Researcher: The target is a galectin, or possibly one domain of it. Its sequence is: MKITLNGKIGEHLVTFESDLGHGAAHWQDNKPLSNTSYHIELEINDFFEWGKNITLAEKHNCSINLIDNHIVFNAKVISCEEQGLLVLSLGKDIIFIEASHSCDIGSYVSFFTTPDNVMLHPIEL

The starting minibinder is: NERKRRFSLGRLFMREATIVLRRRRAEGNVDEEEIYEILQEALEEVAREEGATPSQRRMLEKIKGEAFDFFLANQ

Where does it sit?

Modeller: Its first and third helices lie across the target's strands, where hydrophobic L85, V87, I94 and F96 are bordered by acidic E41, E43, E81, D93 and E98. All structures and outcomes here are computed predictions, with no experimental test behind them.

Researcher: Binder R3, in helix 1, forms a salt bridge with target E98, touches F47 and hydrogen-bonds to the backbone of Q83, A99 and S100. Can R3E out-bind the starting design?

Modeller: No, it is predicted to tie. The glutamate only rests against Q83. New bonds from binder R23 to target E124 and binder K62 to target E81 may compensate. The starting design stays.

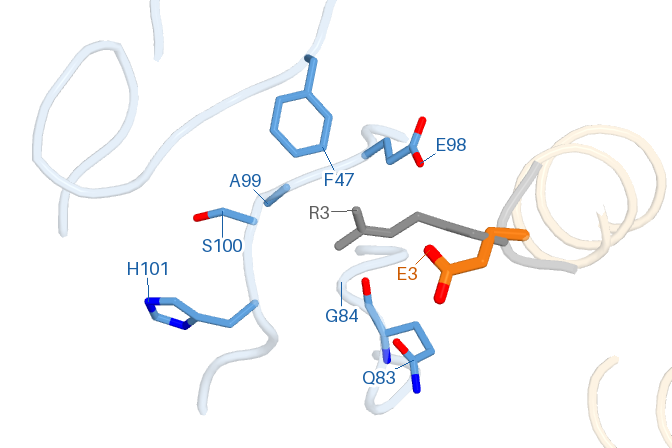
R3E near target F47, Q83 and E98, with the old side chain gray, the new one orange and target residues blue. Each close-up shows one of several predicted models, with close polar atoms joined by dashes; some don't hold up in repeat predictions, and the text doesn't count them.

Researcher: In helix 3, binder I63 contacts target V87 and F96, and binder F71 contacts target I94. Would I63T/F71L bind better or worse?

Modeller: Far worse, by prediction. Threonine keeps only F96, and leucine has no lasting contact. Thinner hydrophobic cover is a plausible cause, though neither mutation can be blamed separately.

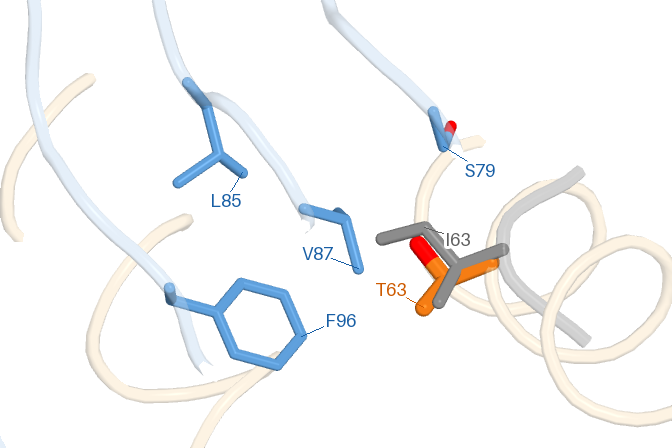
I63T beside target V87 and F96.

Researcher: Binder R23 leans on target L125, and binder K62 hydrogen-bonds to the backbone of target C80. After R23M/K62Q, does the binder attach better?

Modeller: No, it is expected to attach much less well. Methionine loses L125, while glutamine keeps the C80 bond. Removing two positive charges beside an acidic surface may be the cost.

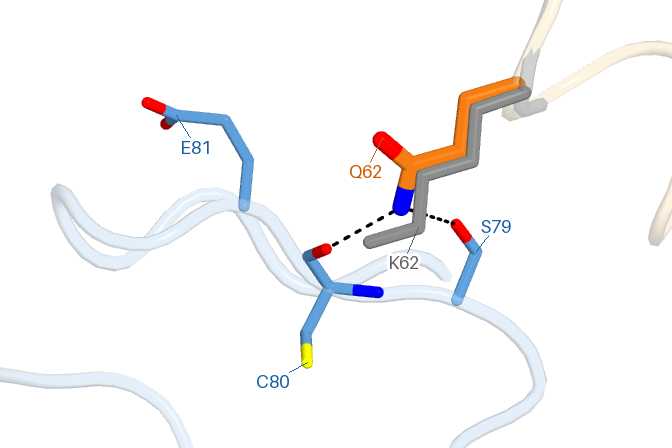
K62Q with target S79, C80 and E81.

Researcher: R3H/F70Y changes the arginine bridging to target E98 and the helix 3 phenylalanine lying against target I78, S89, K92, D93 and I94. What's the effect on binding?

Modeller: Negative, and strongly so in the prediction. Histidine hydrogen-bonds to E98 without a salt bridge. Tyrosine reaches the backbone of target G91 but leaves K92 and D93. Since R3E was tolerated, I suspect the tyrosine, though this pair cannot settle it.

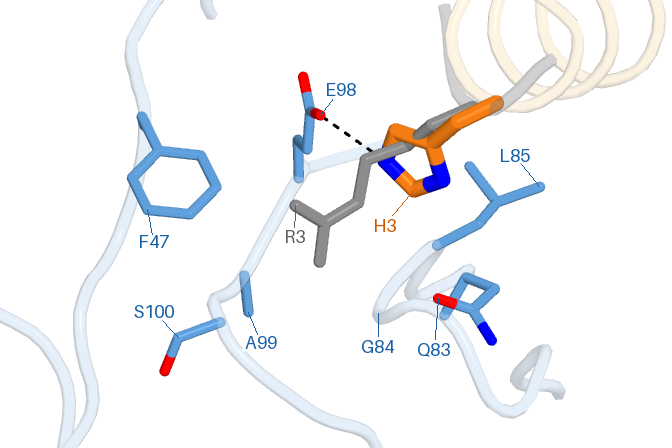
R3H near target Q83 and E98.

Researcher: Binder M14, in helix 1, rests on target I94 and F96, and binder I63 on V87 and F96. Would M14Q/I63V disrupt binding?

Modeller: No, predicted binding looks undisturbed. Valine keeps both partners. Glutamine stays against I94 and F96, hydrogen-bonding to their backbone and to target E41 and L42, which may pay for putting a polar group there. With a tie, neither mutation is kept.

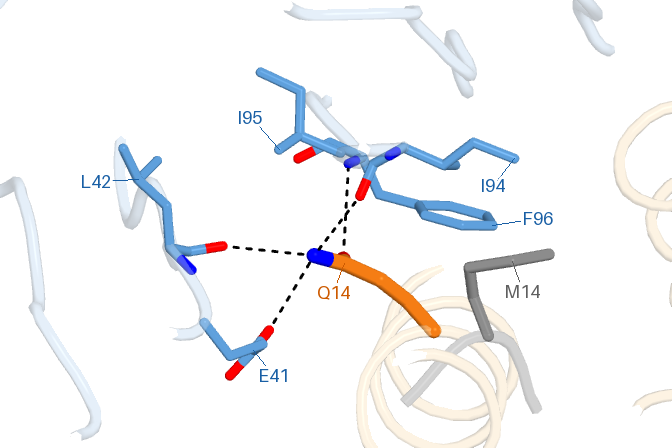
M14Q among target E41, L42, I94 and F96.

Researcher: I63F/E66Q replaces that same isoleucine and binder E66, which touches target I78 and S79. What's the likely effect?

Modeller: Likely a loss in binding. Phenylalanine spreads onto target S79, E81 and L85, while glutamine hydrogen-bonds to S79 and leaves I78. The ring may be too bulky despite its wider reach, but the two effects are entangled.

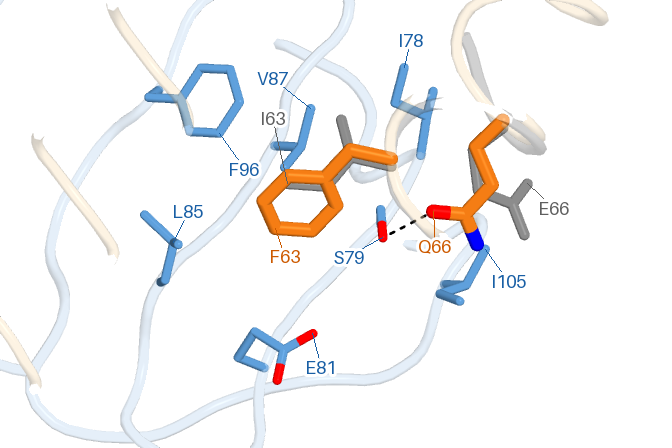
I63F/E66Q over target I78, S79, L85, V87 and F96.

Researcher: Binder R11, in helix 1, pairs with target E43 and lies against F96. Can R11K out-bind the best design so far?

Modeller: No, it is predicted to fall short. Lysine keeps both the salt bridge and the F96 contact, so the local contacts don't explain it. Arginine's longer reach and flat, charged tip may fit better.

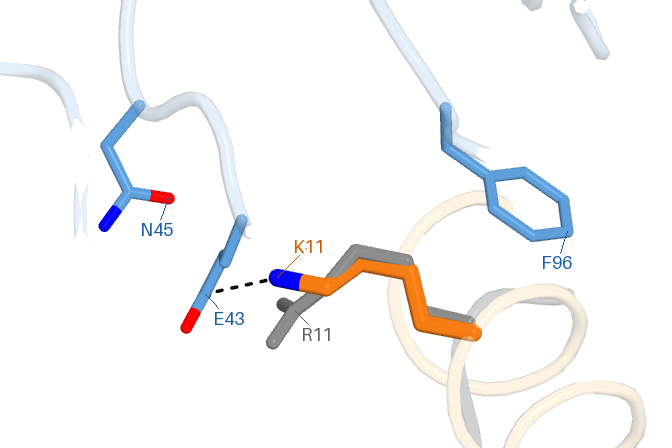
R11K facing target E43 and F96.

Researcher: Would K62Y, replacing the lysine bonded to the backbone of target C80, bind better or worse?

Modeller: The prediction is much worse. Tyrosine only grazes target S79, C80 and I105, and the hydrogen bond is gone. Glutamine kept that bond in a design that also fared badly, so the positive charge near target E81 may matter too.

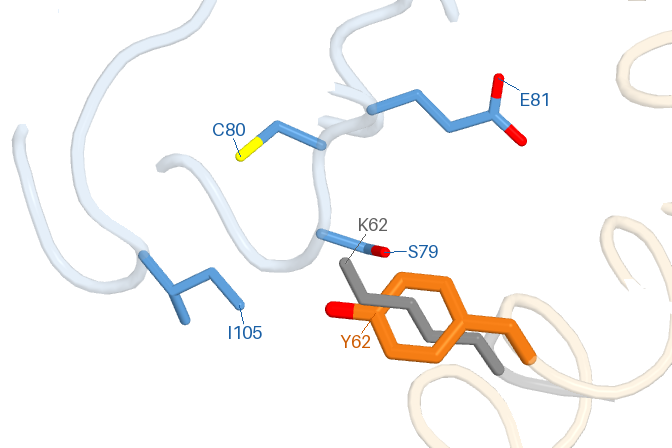
K62Y near target S79, C80, E81 and I105.

Researcher: R11F/F70W changes the partner of target E43 and the ring between target I78 and I94. Does the binder attach better afterwards?

Modeller: No, the modelled attachment is far weaker. Phenylalanine touches F96 but cannot form the E43 salt bridge. Tryptophan keeps most of the old contacts and hydrogen-bonds to target S89. The lost charge, the extra bulk or both could be responsible.

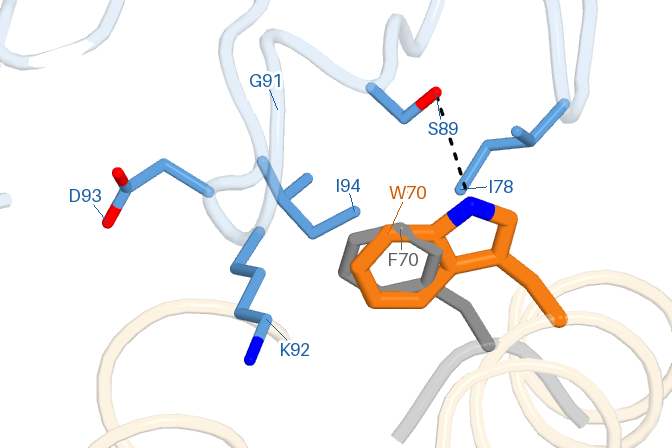
F70W among target I78, S89, K92 and I94.

Researcher: K62A/I63M alters the neighbours that contact target C80 and the V87 and F96 patch. What's the effect?

Modeller: Negative, with a large predicted drop. Alanine makes no stable contact, and methionine keeps only F96. That fits a need for the lysine, although methionine may contribute.

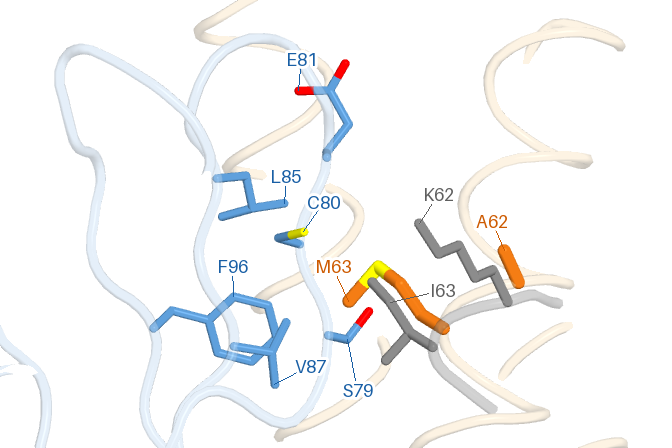
K62A/I63M beside target C80, E81, V87 and F96.

Researcher: Binder R15, in helix 1, forms a salt bridge with target E41. Would R15E disrupt binding?

Modeller: Yes, predicted binding is badly disrupted. The glutamate finds no partner, and binder R11 and I63 both lose target F96. Turning attraction into repulsion at E41 probably unsettles the wider interface.

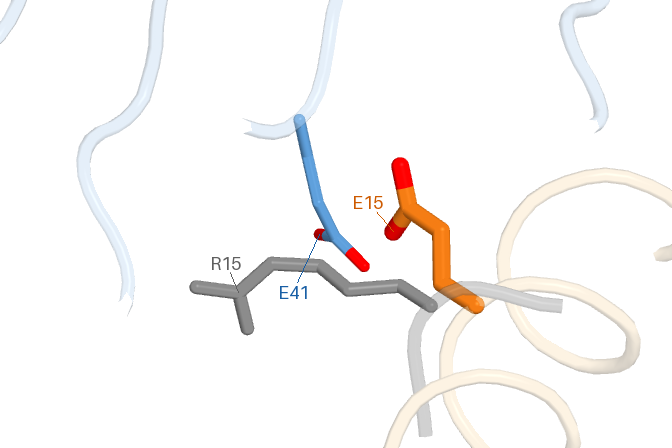
R15E opposite target E41.

Researcher: Binder K4, in helix 1, has no consistent target contact, while binder F70 sits against target I78, S89, K92, D93 and I94. What's the likely effect of K4R/F70H?

Modeller: Likely a gain in binding, and both mutations are carried forward. Histidine hydrogen-bonds to S89 and the K92 backbone while still touching I94. A compact polar ring may suit this partly polar spot better than tyrosine or tryptophan. The new arginine has no regular partner here, but its share cannot be separated. Elsewhere, binder R11 adds a salt bridge to target E41, and binder R23 bonds to the E124 backbone.

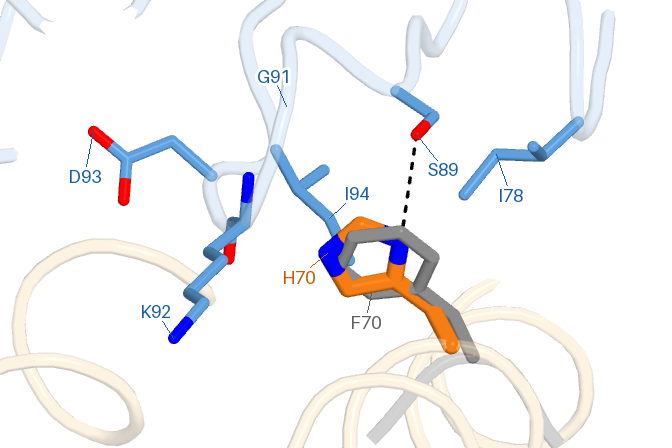
F70H among target S89, K92 and I94.

Researcher: Binder A67, in helix 3, just brushes target I94. Can A67E out-bind the best design so far, now K4R/F70H?

Modeller: No, it is predicted to fall far short. No reliable bound arrangement emerges, so there are no new contacts to describe. Presumably a larger, charged side chain fits poorly against hydrophobic I94.

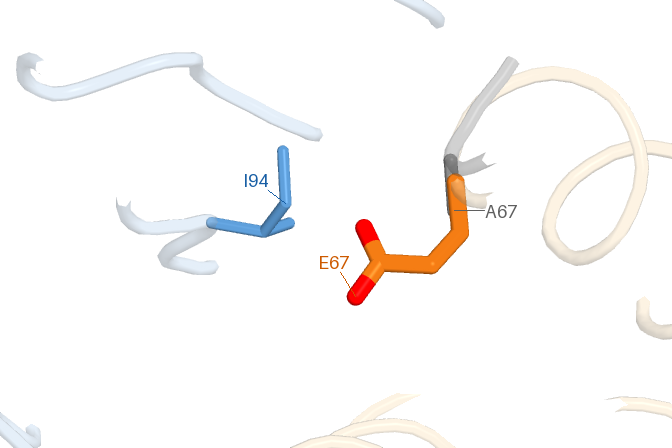
A67E next to target I94.

Researcher: Binder I63 still contacts target V87 and F96. Would I63V alone bind better or worse than the best design so far?

Modeller: Better, according to the prediction, so it is kept. Valine holds F96 and loses V87, so the contacts don't explain the gain. A slightly smaller hydrophobic side chain may let the helix settle more comfortably. The earlier tie involved M14Q and a different background.

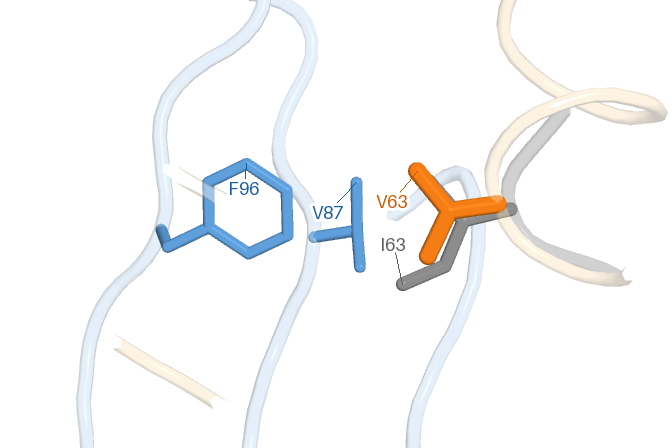
I63V beside target V87 and F96.

Researcher: Binder E2 skims target Q83, and binder R23 touches target L125 and bonds to the E124 backbone. After E2A/R23K, does the binder attach better?

Modeller: No, it is expected to attach far less well. Alanine makes no lasting contact, and lysine keeps L125 but loses the E124 bond. Arginine may be needed for its reach, though R23 never changes alone, and E2A could affect the start of the helix.

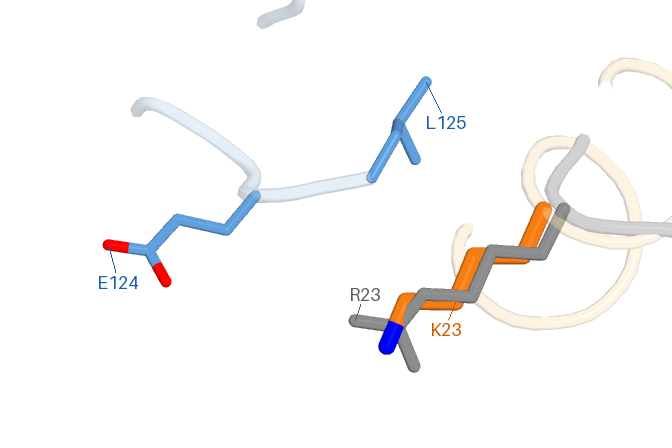
R23K near target E124 and L125.

Researcher: Binder R22, in helix 1, pairs with target D93 and touches L125, and binder E66 lies against target I78 and S79. What's the effect of R22L/E66A?

Modeller: Positive, as predicted, and both join the best design so far. Leucine gives up the salt bridge and nestles against target H39 and L125, while alanine keeps I78. Binder V63 regains target V87, and binder R15 bonds to the P122 backbone. Better hydrophobic fit and one less acid facing an acidic target could both help.

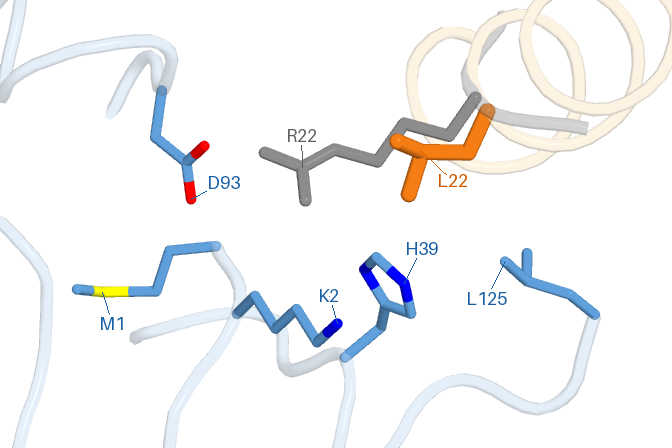
R22L with target H39, D93 and L125.

Researcher: Binder R11 now bridges target E41 and E43, and binder L22 contacts H39 and L125. Would R11M/L22K disrupt binding?

Modeller: Yes, computed binding weakens. Methionine touches target E43 and F96 but forms neither salt bridge. Lysine restores the pairing with target D93 and leaves H39. That regained bridge apparently cannot offset what the two mutations remove.

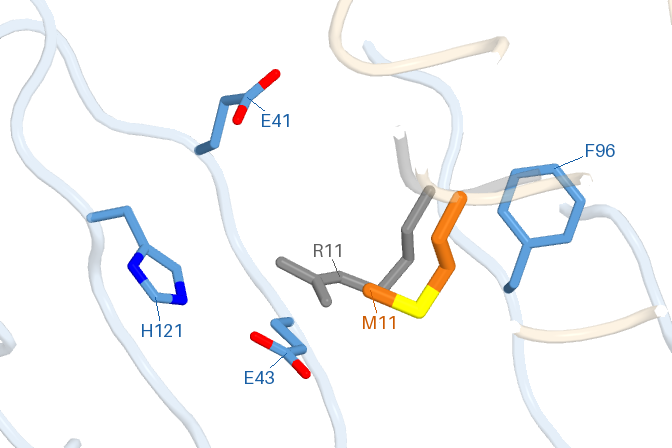
R11M near target E41, E43 and F96.

Researcher: Binder G10, in helix 1, hardly reaches target F96, while binder K62 bonds to target C80 and now pairs with E81. What's the likely effect of G10Q/K62Y?

Modeller: Likely a large loss in binding. Glutamine settles against F96, but tyrosine only brushes target S79, and binder R6 also loses its salt bridge to E81. K62Y was damaging alone, so this says little about G10Q.

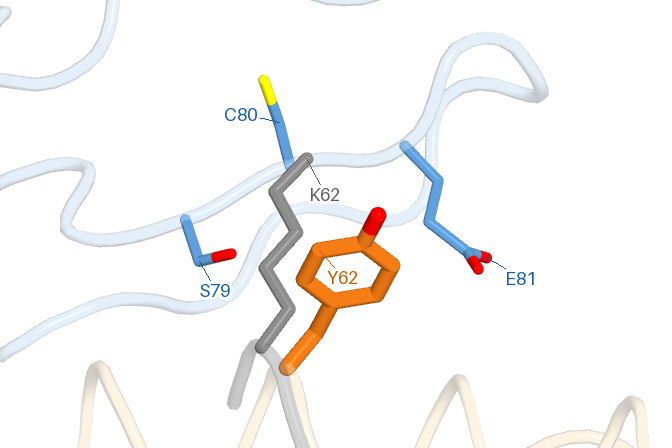
K62Y beside target S79, C80 and E81.

Researcher: Binder F7, in helix 1, covers target L85, F96 and E98, and binder F71 rests on target I94. Can F7L/F71E out-bind the best design so far?

Modeller: No, the prediction puts it far behind, with no trustworthy placement on the target. Shrinking one hydrophobic contact and charging another probably undermines the core, though their shares are unknown.

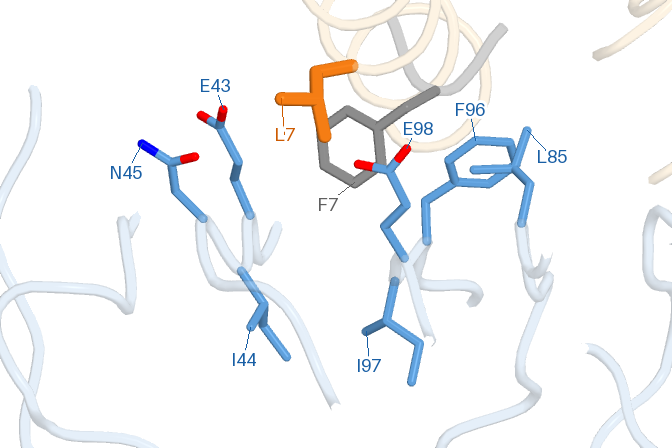
F7L near target L85, F96 and E98.

Researcher: Which design is best overall?

Modeller: The one carrying K4R/R22L/I63V/E66A/F70H. It is predicted to bind far better than the start, with a confidently modelled interface in which binder R4 also pairs with target E98. Its sequence is: NERRRRFSLGRLFMREATIVLLRRRAEGNVDEEEIYEILQEALEEVAREEGATPSQRRMLEKVKGAAFDHFLANQ

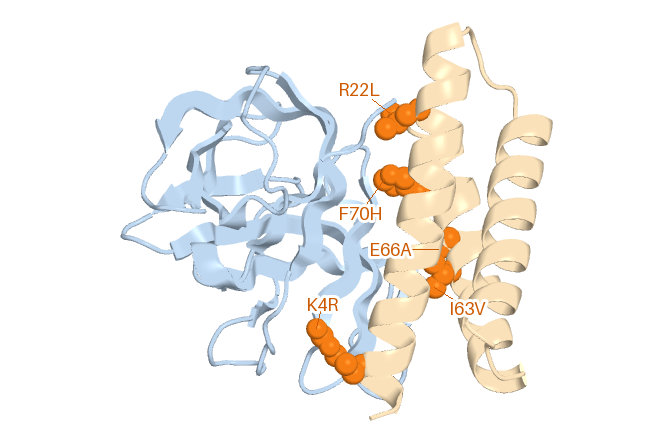
The final complex, with the target pale blue, the binder pale orange and side chains that differ from the start as orange spheres.

Researcher: So what does this target want from a binder?

Modeller: The predictions favor a snug hydrophobic core with positive charges around it. Binder F7, M14, V63 and F71 cover target L85, V87, I94 and F96, with valine preferred at 63 and alanine keeping position 67 small. Around them, the predictions favor arginine at binder positions 11 and 15 for target E41 and E43, and lysine at 62 for target C80 and E81. Arginine at 23, reaching target E124, also looks useful.

Histidine at binder 70 beside target S89 and K92, leucine at 22 against H39 and L125, and alanine at 66 beside I78 all belong to improved designs, though each arrived in a pair.

The predictions argue against acids at binder 15 or 67, tyrosine at 62, even lysine at 11 and, less certainly, larger rings at 63 or 70 and replacing the phenylalanines at 7 and 71. Contacts alone are an imperfect guide: binder R3 looks well connected, yet reversing its charge leaves predicted binding about the same.